Side-chain replacements in a nanobody designed against a bacterial RdgB/HAM1 pyrophosphatase

The target was a bacterial non-canonical purine NTP pyrophosphatase of the RdgB/HAM1 family: MKKLLVATKNQGKLKEISYFLSDLPVKILSLSDIGIDYEFEEKGKTYKENSQSKAIFYAKKSGIAAIADDGGIEITALRGAPGIKSRRWVGEDSTDEKILDHMRKIAVKLPVNKRKAFFRTVISFALPTGKAWSSLGEVEGIIARKPHYKLLKGYPYRSFFYLPKIKKYYHESDLTEGEQKLYNHRYKAIQKLIPIIKREMKIEN

The starting binder was a 115-residue nanobody: QLQLVESGGGLVQAGGSMRLSCAASRNIADDIMGWHRQAPGKQRELVAKILFGFIKYADSVKGRFTISRDNTKNTVYLQMNSLKVEDTAVYYCAALEVGHGNNYWGQGTQVTVSS

The two are predicted to dock like this:
Amino acid sequence: MKKLLVATKNQGKLKEISYFLSDLPVKILSLSDIGIDYEFEEKGKTYKENSQSKAIFYAKKSGIAAIADDGGIEITALRGAPGIKSRRWVGEDSTDEKILDHMRKIAVKLPVNKRKAFFRTVISFALPTGKAWSSLGEVEGIIARKPHYKLLKGYPYRSFFYLPKIKKYYHESDLTEGEQKLYNHRYKAIQKLIPIIKREMKIEN
Amino acid sequence: QLQLVESGGGLVQAGGSMRLSCAASRNIADDIMGWHRQAPGKQRELVAKILFGFIKYADSVKGRFTISRDNTKNTVYLQMNSLKVEDTAVYYCAALEVGHGNNYWGQGTQVTVSS
């Protein structure tokens, strides 16, 4: 069975990406499965630059086709902040708790008509040859004034992200399968790559 | 390393309901858990799978079957309503270990739907 590396140390991303790829007839591996413990240093200025360089780096290093993800939350009233700095917005040692505390302060200060936000991700697929493909996924919502009562470990920003059309927080335990397909920004990005992954890994059907 | 034990199968009349259970020997919160079935003379097929809040069903069972789990009991359930004769199969619990790609299977439990 052909192997596909999901090149992230983020456990939430690993689970979500692995689930959306689980219908492929491939063995999905983590960085720990292949004994890689060193960190990739992100130097890009865009999600695409970061995800693509990461996918290529780990694909070449491992000899295994790789998937990488970079993304963030973009709050329109804050000129798109934090964007690519989402995981380190409150410092390099940002914990879920520090990010949640920061978001509580922001959420109460945003005017009711200035709460628009986006989750955006670029997912990149790379071969050990260095060939790579990327896809954008996005979802629009609003920053809720109060967080969801059940916090989602590894996804502090989702606790504040509300989807008005379905009257739900962007919390994976609340979304149906149909809603995941329509709203999940990572799902949408991955689905665009599935045909490319099948073609380039020579996976039939 | 992971043992899965199904229970709850048996004989049921068409239109009836049945709940299958799958007890796991360890914590399964990080695994993609699922139910598969194999009817006589057919290939094993996915019925439903679940990882945390992500759920997928085969088209043939949507609206009739519900997968759920209780992580405090390391147990996955399949509630089967409005059963049809074509649902007759051996039902297998499966786990896909995220990040290792290993598949684990139960021994299966027979579900027989009579008209």

All structures and changes in binding described here came from computational prediction, and none was measured. Residues are numbered sequentially along each chain, without an antibody numbering scheme.

The site centered on a helical stretch of the target carrying Leu14, Lys15, Glu16, Tyr19, Phe20 and Ser22, followed by Asp23. The nanobody gathered Ile32 from CDR1 and Lys49, Leu51 and Phe54 from CDR2 around the target's Tyr19. On one flank, CDR2 reached the target's Glu172, Glu177 and Gln180. On another, CDR3 met its Leu14, Ser30 and Asp33. Each step was made on the running best, initially the starting design, and compared with it.

1. The first replacement was Leu51 to Asn, in CDR2. The leucine had rested against the target's Lys15 and Tyr19. Predicted binding was far weaker, and the variant could not be placed reliably on the target. A polar amide may have been a poor neighbor for the tyrosine ring and the hydrocarbon stem of the lysine.

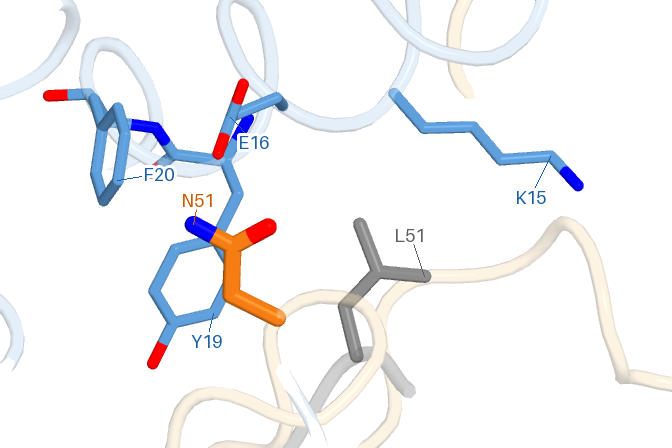
Leu51 to Asn laid onto the earlier pose, with the old side chain gray, the new one orange, and target Lys15, Glu16, Tyr19 and Phe20 blue. Only one of the repeated predictions is pictured each time, with dashes for its possible hydrogen bonds; the discussion ignores those that don't recur across predictions.

2. Phe54 to Arg was combined with Tyr57 to Gly, both in CDR2. The phenylalanine had sat among the target's Glu16, Tyr19, Phe20 and Gln180, while the tyrosine only grazed its Glu177. The pair was strongly disfavored by the calculation and gave no dependable complex. Lost aromatic packing or a loosened backbone could each have contributed.

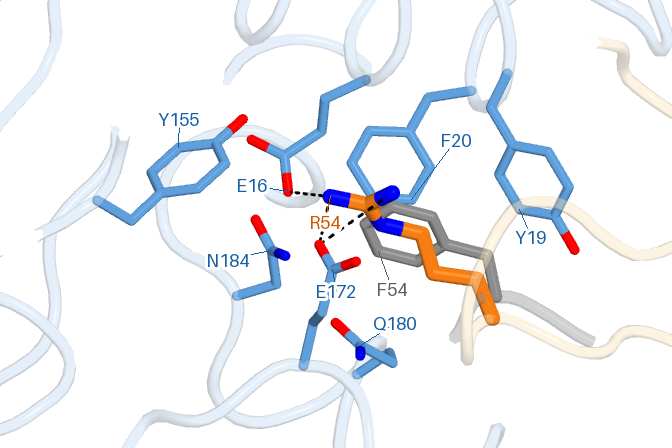
Phe54 to Arg among target residues including Glu16, Tyr19, Phe20 and Gln180.

3. Lys49 to Gln came with Phe54 to His. In CDR2, Lys49 had lain against the target's Tyr19, hydrogen-bonded to Ser22 and formed a salt bridge with Asp23, while Phe54 met the target's Tyr19 and Phe20 rings. Predicted affinity decreased sharply, leaving the binding geometry uncertain. Glutamine lacks the charge for a salt bridge and histidine is more polar than phenylalanine, so either might have been responsible.

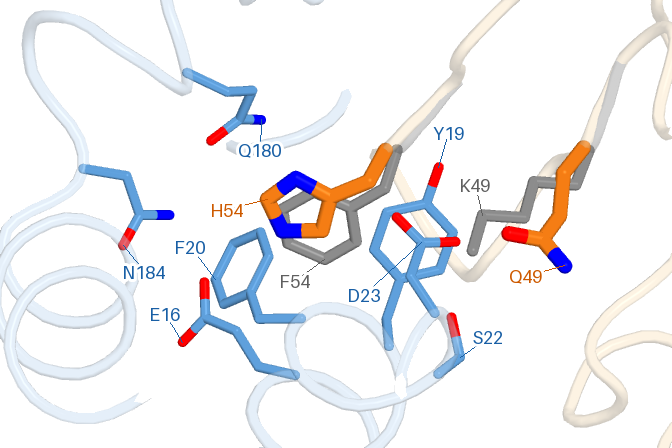
Lys49 to Gln and Phe54 to His laid onto the earlier pose, near target Tyr19, Phe20, Ser22 and Asp23.

4. Ile32 to Asn altered the CDR1 side chain that leaned on the target's Tyr19. The variant was expected to be a much weaker binder, and no trustworthy arrangement emerged. The two side chains are not very different in size, which suggested that the tyrosine needed a nonpolar partner here.

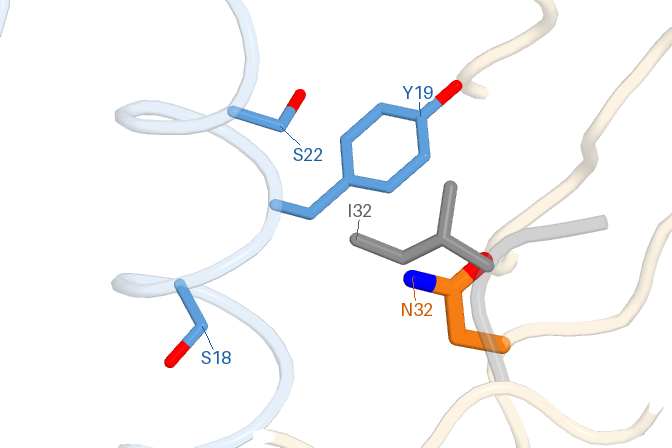
Ile32 to Asn beside target Ser18, Tyr19 and Ser22.

5. Leu51 to Ile moved a methyl branch within the side chain touching the target's Lys15 and Tyr19. Predicted binding was greatly reduced, with no reliable structure to inspect. Since size and hydrophobicity were preserved, shape was the likely cause: a branch next to the backbone may have crowded its neighbors or strained CDR2.

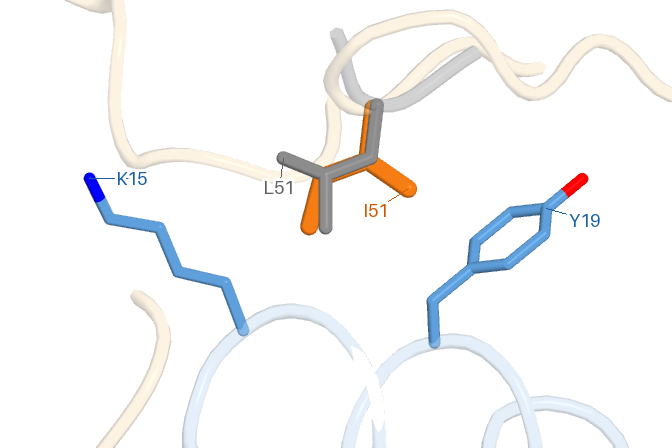
Leu51 to Ile beside target Lys15 and Tyr19.

6. Ile32 to Val shortened the CDR1 contact with the target's Tyr19 by one carbon. The calculation strongly disfavored it and did not settle on a binding mode. Taken with the asparagine result, this implied that nonpolar character alone was insufficient and that isoleucine's reach also mattered.

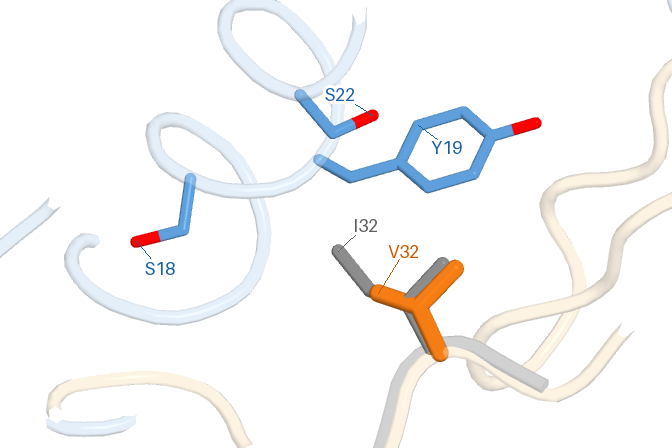
Ile32 to Val beside target Ser18, Tyr19 and Ser22.

7. In CDR3, the next replacement was His100 to Val. The histidine had lain against the target's Asp33 and hydrogen-bonded to it through both side chain and backbone. A large decrease in predicted affinity followed, and the new contacts could not be assigned. Valine offers the carboxylate no polar partner, and its branching may also have disturbed the loop.

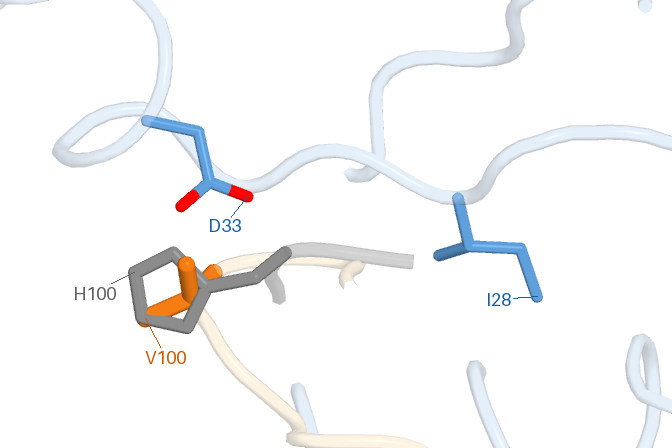
His100 to Val near target Ile28 and Asp33.

8. Gly101 to Ser added a small side chain where CDR3 brushed the target's Lys27 and Ile28. Predicted binding was weaker, though the loss was smaller than in the preceding steps. The complex was poorly defined, but glycine plausibly allowed a close approach to this target strand, or a backbone bend that serine resisted.

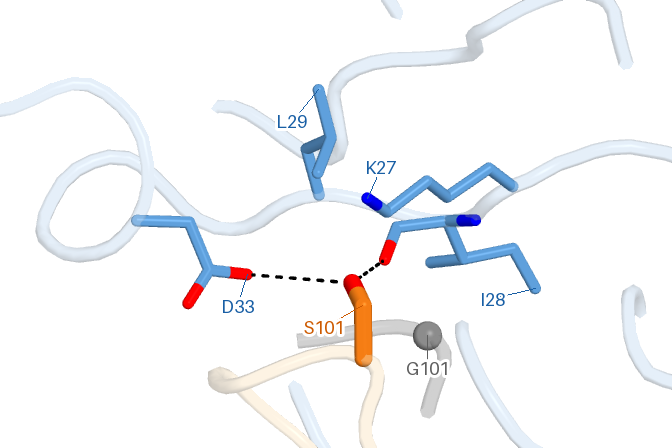
Gly101 to Ser near target Lys27, Ile28, Leu29 and Asp33.

9. Gly99 to Tyr placed a ring on the CDR3 residue whose backbone hydrogen-bonded to the target's Ser30. Predicted binding was much weaker, and no credible placement was found. A main chain lying so near the target probably left little room for a bulky side chain.

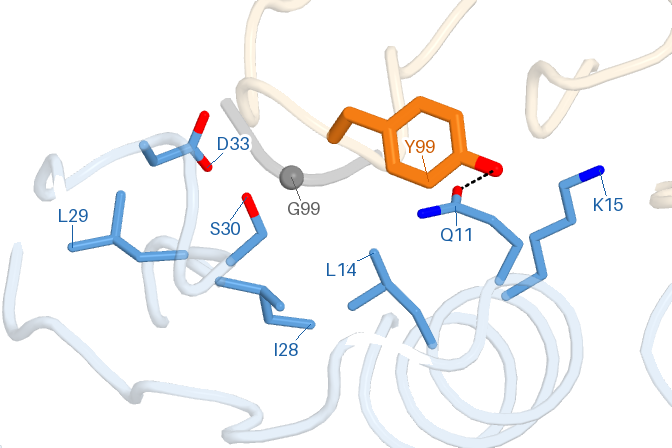
Gly99 to Tyr among target residues including Leu14, Ile28, Ser30 and Asp33.

10. Tyr57 to Asp was paired with Val98 to Thr. The tyrosine had made only glancing contact with the target's Glu177, and the valine, in CDR3, had nestled against its Leu14 and Lys15. Predicted affinity decreased, without a dependable model of the complex. An acid near Glu177 or a hydroxyl against Leu14 could each have been costly.

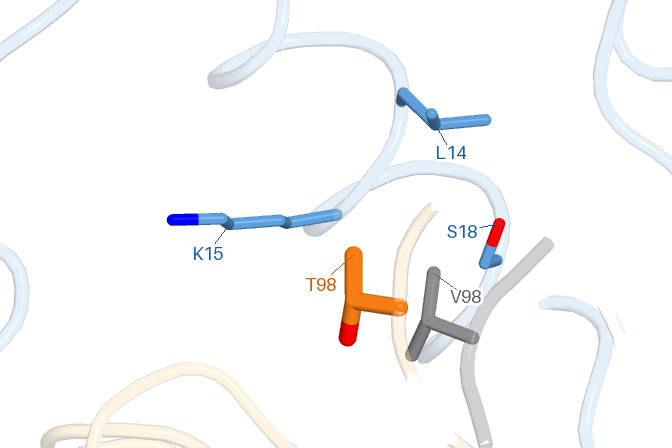
Val98 to Thr beside target Leu14, Lys15 and Ser18.

11. Phe54 to Arg was now made alone, exchanging the ring held among the target's Glu16, Tyr19, Phe20 and Gln180. It was heavily disfavored by the calculation, and the nanobody's position was unresolved. This replacement was therefore damaging even without the Tyr57 change of step 2. Despite nearby glutamates, the patch appeared to prefer a nonpolar ring to a flexible cation.

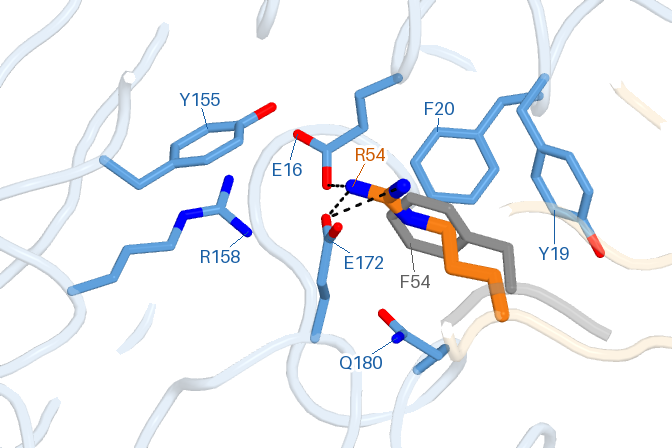
Phe54 to Arg among target residues including Glu16, Tyr19, Phe20, Arg158 and Glu172.

12. Phe52 to Trp in CDR2 accompanied His100 to Lys in CDR3. The phenylalanine had touched the target's Glu172, and the histidine had hydrogen-bonded to its Asp33. Predicted binding was improved, and both replacements entered the running best. Trp52 kept the Glu172 contact and also reached the target's Lys15, while Lys100 retained only the backbone hydrogen bond to Asp33. The gain may have come from the broader ring, from a positive charge near the aspartate, or from both.

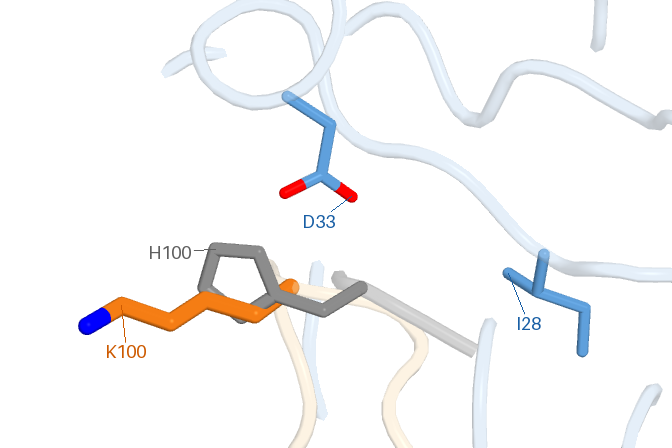
His100 to Lys near target Ile28 and Asp33.

13. Tyr57 to Asp and Gly99 to Tyr were tried together. In the running best, their backbones hydrogen-bonded to the target's Glu177 and Ser30, respectively. The result was expected to be a far weaker binder and had no well-defined interface. Tyrosine at 99 had already been poorly tolerated alone, so crowding there was a plausible cause, although the aspartate may have added to it.

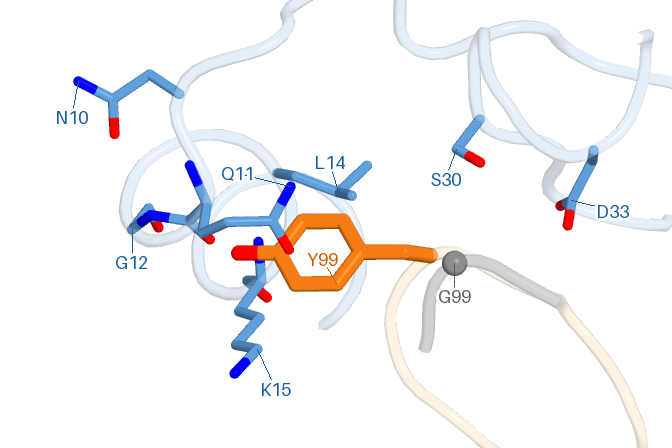
Gly99 to Tyr laid onto the earlier pose, near target Gln11, Leu14, Lys15, Ser30 and Asp33.

14. Asn103 to Arg lengthened a CDR3 residue that had made no consistent contact with the target. Predicted affinity increased greatly, and the arginine was carried forward. It hydrogen-bonded to the backbone of the target's Ser22, against which the binder's Leu96 now also rested. The binder's Lys100 traded its backbone hydrogen bond to target Asp33 for a packing contact. Arginine's length probably let it reach a main-chain carbonyl beyond the range of asparagine.

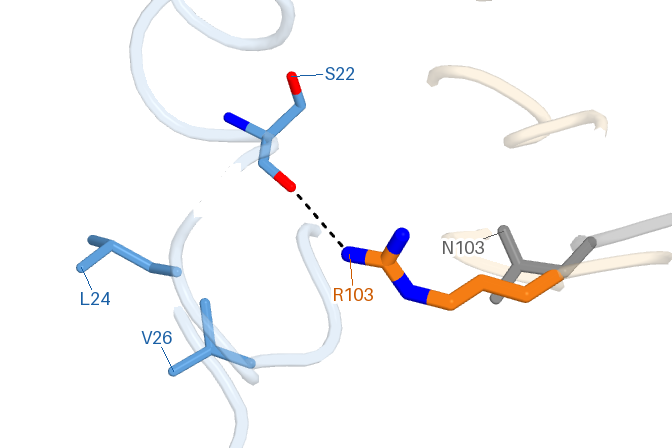
Asn103 to Arg near target Ser22, Leu24 and Val26.

15. Leu51 to Gly removed the side chain lying against the target's Lys15 and Tyr19. Predicted binding was stronger, and this variant became the running best. Gly51 only skimmed Tyr19, but the binder's Val98 gained contact with target Ser18, and Arg103 reached target Met1 and the backbone of Val26. In exchange, the binder's Asp30 and Val98 lost their packing against Lys15, and Trp52 left Glu172. Given the asparagine and isoleucine results, this position seemed sensitive to an ill-fitting side chain without needing to be filled. Glycine may have let the loops settle differently.

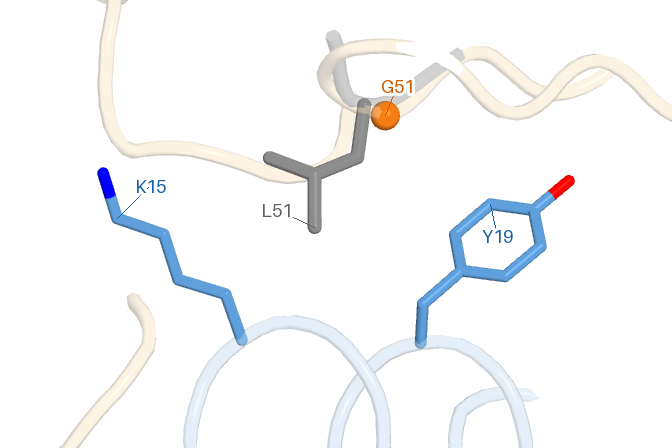
Leu51 to Gly beside target Lys15 and Tyr19.

16. Gly99 to Asn was combined with Arg103 to Ile. The glycine had shared a main-chain hydrogen bond with the target's Ser30, while the arginine touched its Met1 and bonded to the backbone of Ser22, Leu24 and Val26. Predicted binding was sharply reduced, and no reliable complex remained. Isoleucine's side chain cannot donate hydrogen bonds, and asparagine may have crowded the approach to Ser30, but their effects could not be separated.

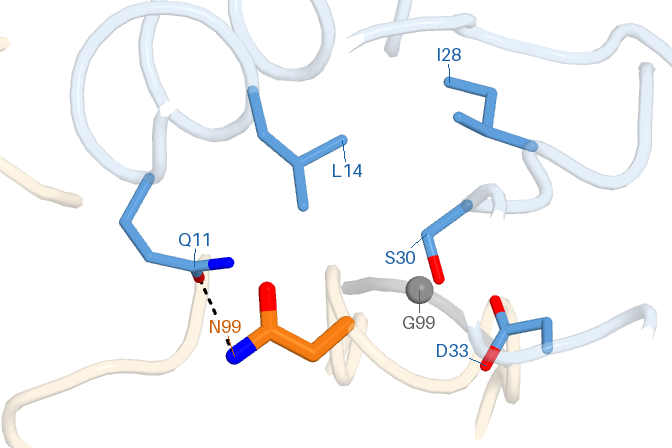
Gly99 to Asn near target Gln11, Leu14, Ile28, Ser30 and Asp33.

17. Lys49 to Val and Ile55 to Pro both altered CDR2. The lysine had engaged the target's Tyr19, Ser22 and Asp23, whereas the isoleucine lay at the fringe of its Tyr19 and Glu177. The calculation strongly disfavored the pair. Val49 kept only the Tyr19 contact, Pro55 remained peripheral, and the nanobody shifted. Its Leu46, Gly51 and Trp52 picked up the target's Asp23, Lys15 and Glu16, respectively, but its Asp30 lost a salt bridge to Lys15, and Phe54 came away from Glu16 and Tyr19. Either the missing lysine or proline's backbone restriction could have driven the movement.

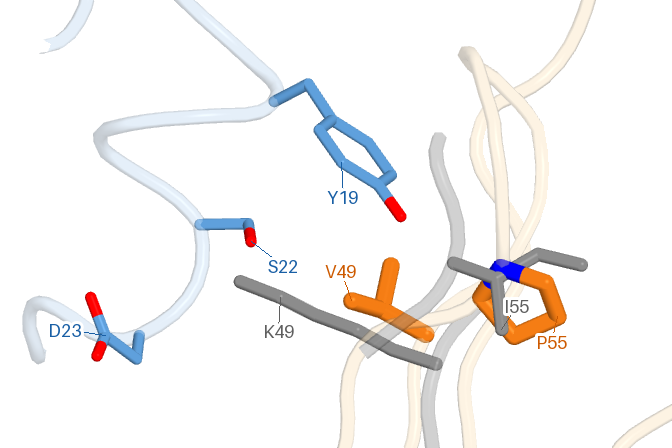
Lys49 to Val and Ile55 to Pro, with target Tyr19, Ser22 and Asp23.

18. Gly51 to Leu came with Gly101 to Ala. Gly51 had been in light contact with the target's Tyr19, and Gly101 had formed a main-chain hydrogen bond with its Ile28. Predicted affinity decreased steeply. Leu51 again met the target's Lys15 and Tyr19, and the binder's Val98 regained Lys15. Ala101 rested against target Lys27 without the Ile28 bond, while the binder's Leu96 and Arg103 lost their hold on Ser22, and Arg103 also left Met1. The added methyl may have displaced CDR3, although restoring the leucine also undid a favorable replacement.

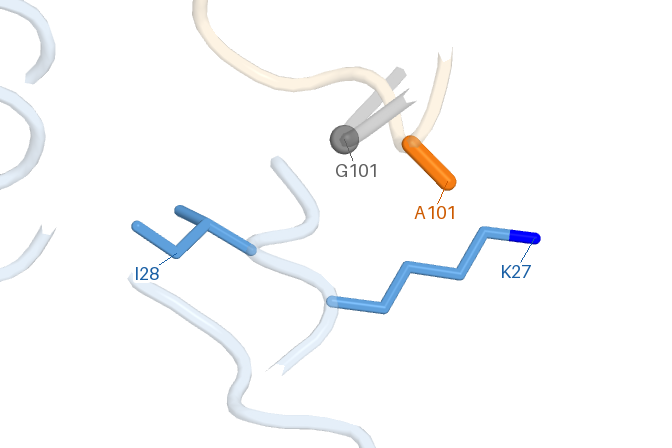
Gly101 to Ala beside target Lys27 and Ile28.

The best design overall came from step 15 and carried Leu51 to Gly, Phe52 to Trp, His100 to Lys and Asn103 to Arg. Its interface was modelled with confidence, and it was expected to be a far stronger binder than the starting design.

Its sequence was: QLQLVESGGGLVQAGGSMRLSCAASRNIADDIMGWHRQAPGKQRELVAKIGWGFIKYADSVKGRFTISRDNTKNTVYLQMNSLKVEDTAVYYCAALEVGKGNRYWGQGTQVTVSS

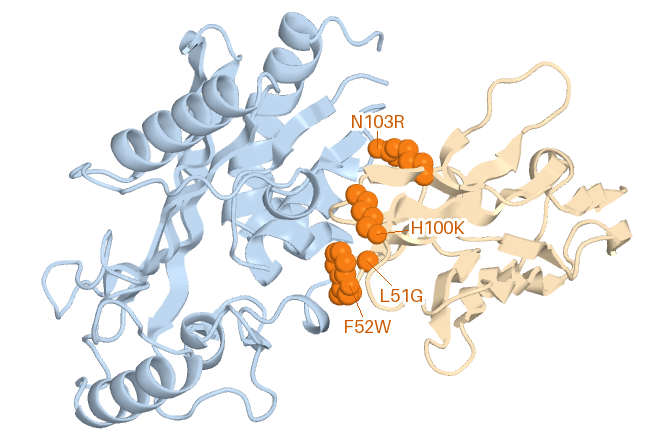
The whole final complex, with the target pale blue, the binder pale orange and the side chains that differ from the start as orange spheres.

Overall, the predictions favored a binder that enclosed the target's Tyr19 with well-fitted nonpolar groups: isoleucine at 32, and phenylalanine at 54, which also met target Phe20. Complementary charges bordered this core, with the binder's Lys49 and Lys56 paired to Asp23 and its Asp30 to Lys15. Tryptophan at 52 and lysine at 100 were favored as a pair. The largest predicted gain came from arginine at 103, a long hydrogen-bond donor that reached the target's backbone from Ser22 to Val26.

Elsewhere the predictions favored leaving room. Glycines at binder positions 99 and 101 allowed main-chain bonds to the target's Ser30 and Ile28, and glycine at 51 was preferred to leucine in the design where it was tried. The replacements to avoid were a shorter or polar residue at 32, asparagine or isoleucine at 51, arginine at 54, valine at 100, and added bulk at 99 or 101. Removing Lys49 or Arg103 was also disfavored, though each was tested only alongside another replacement.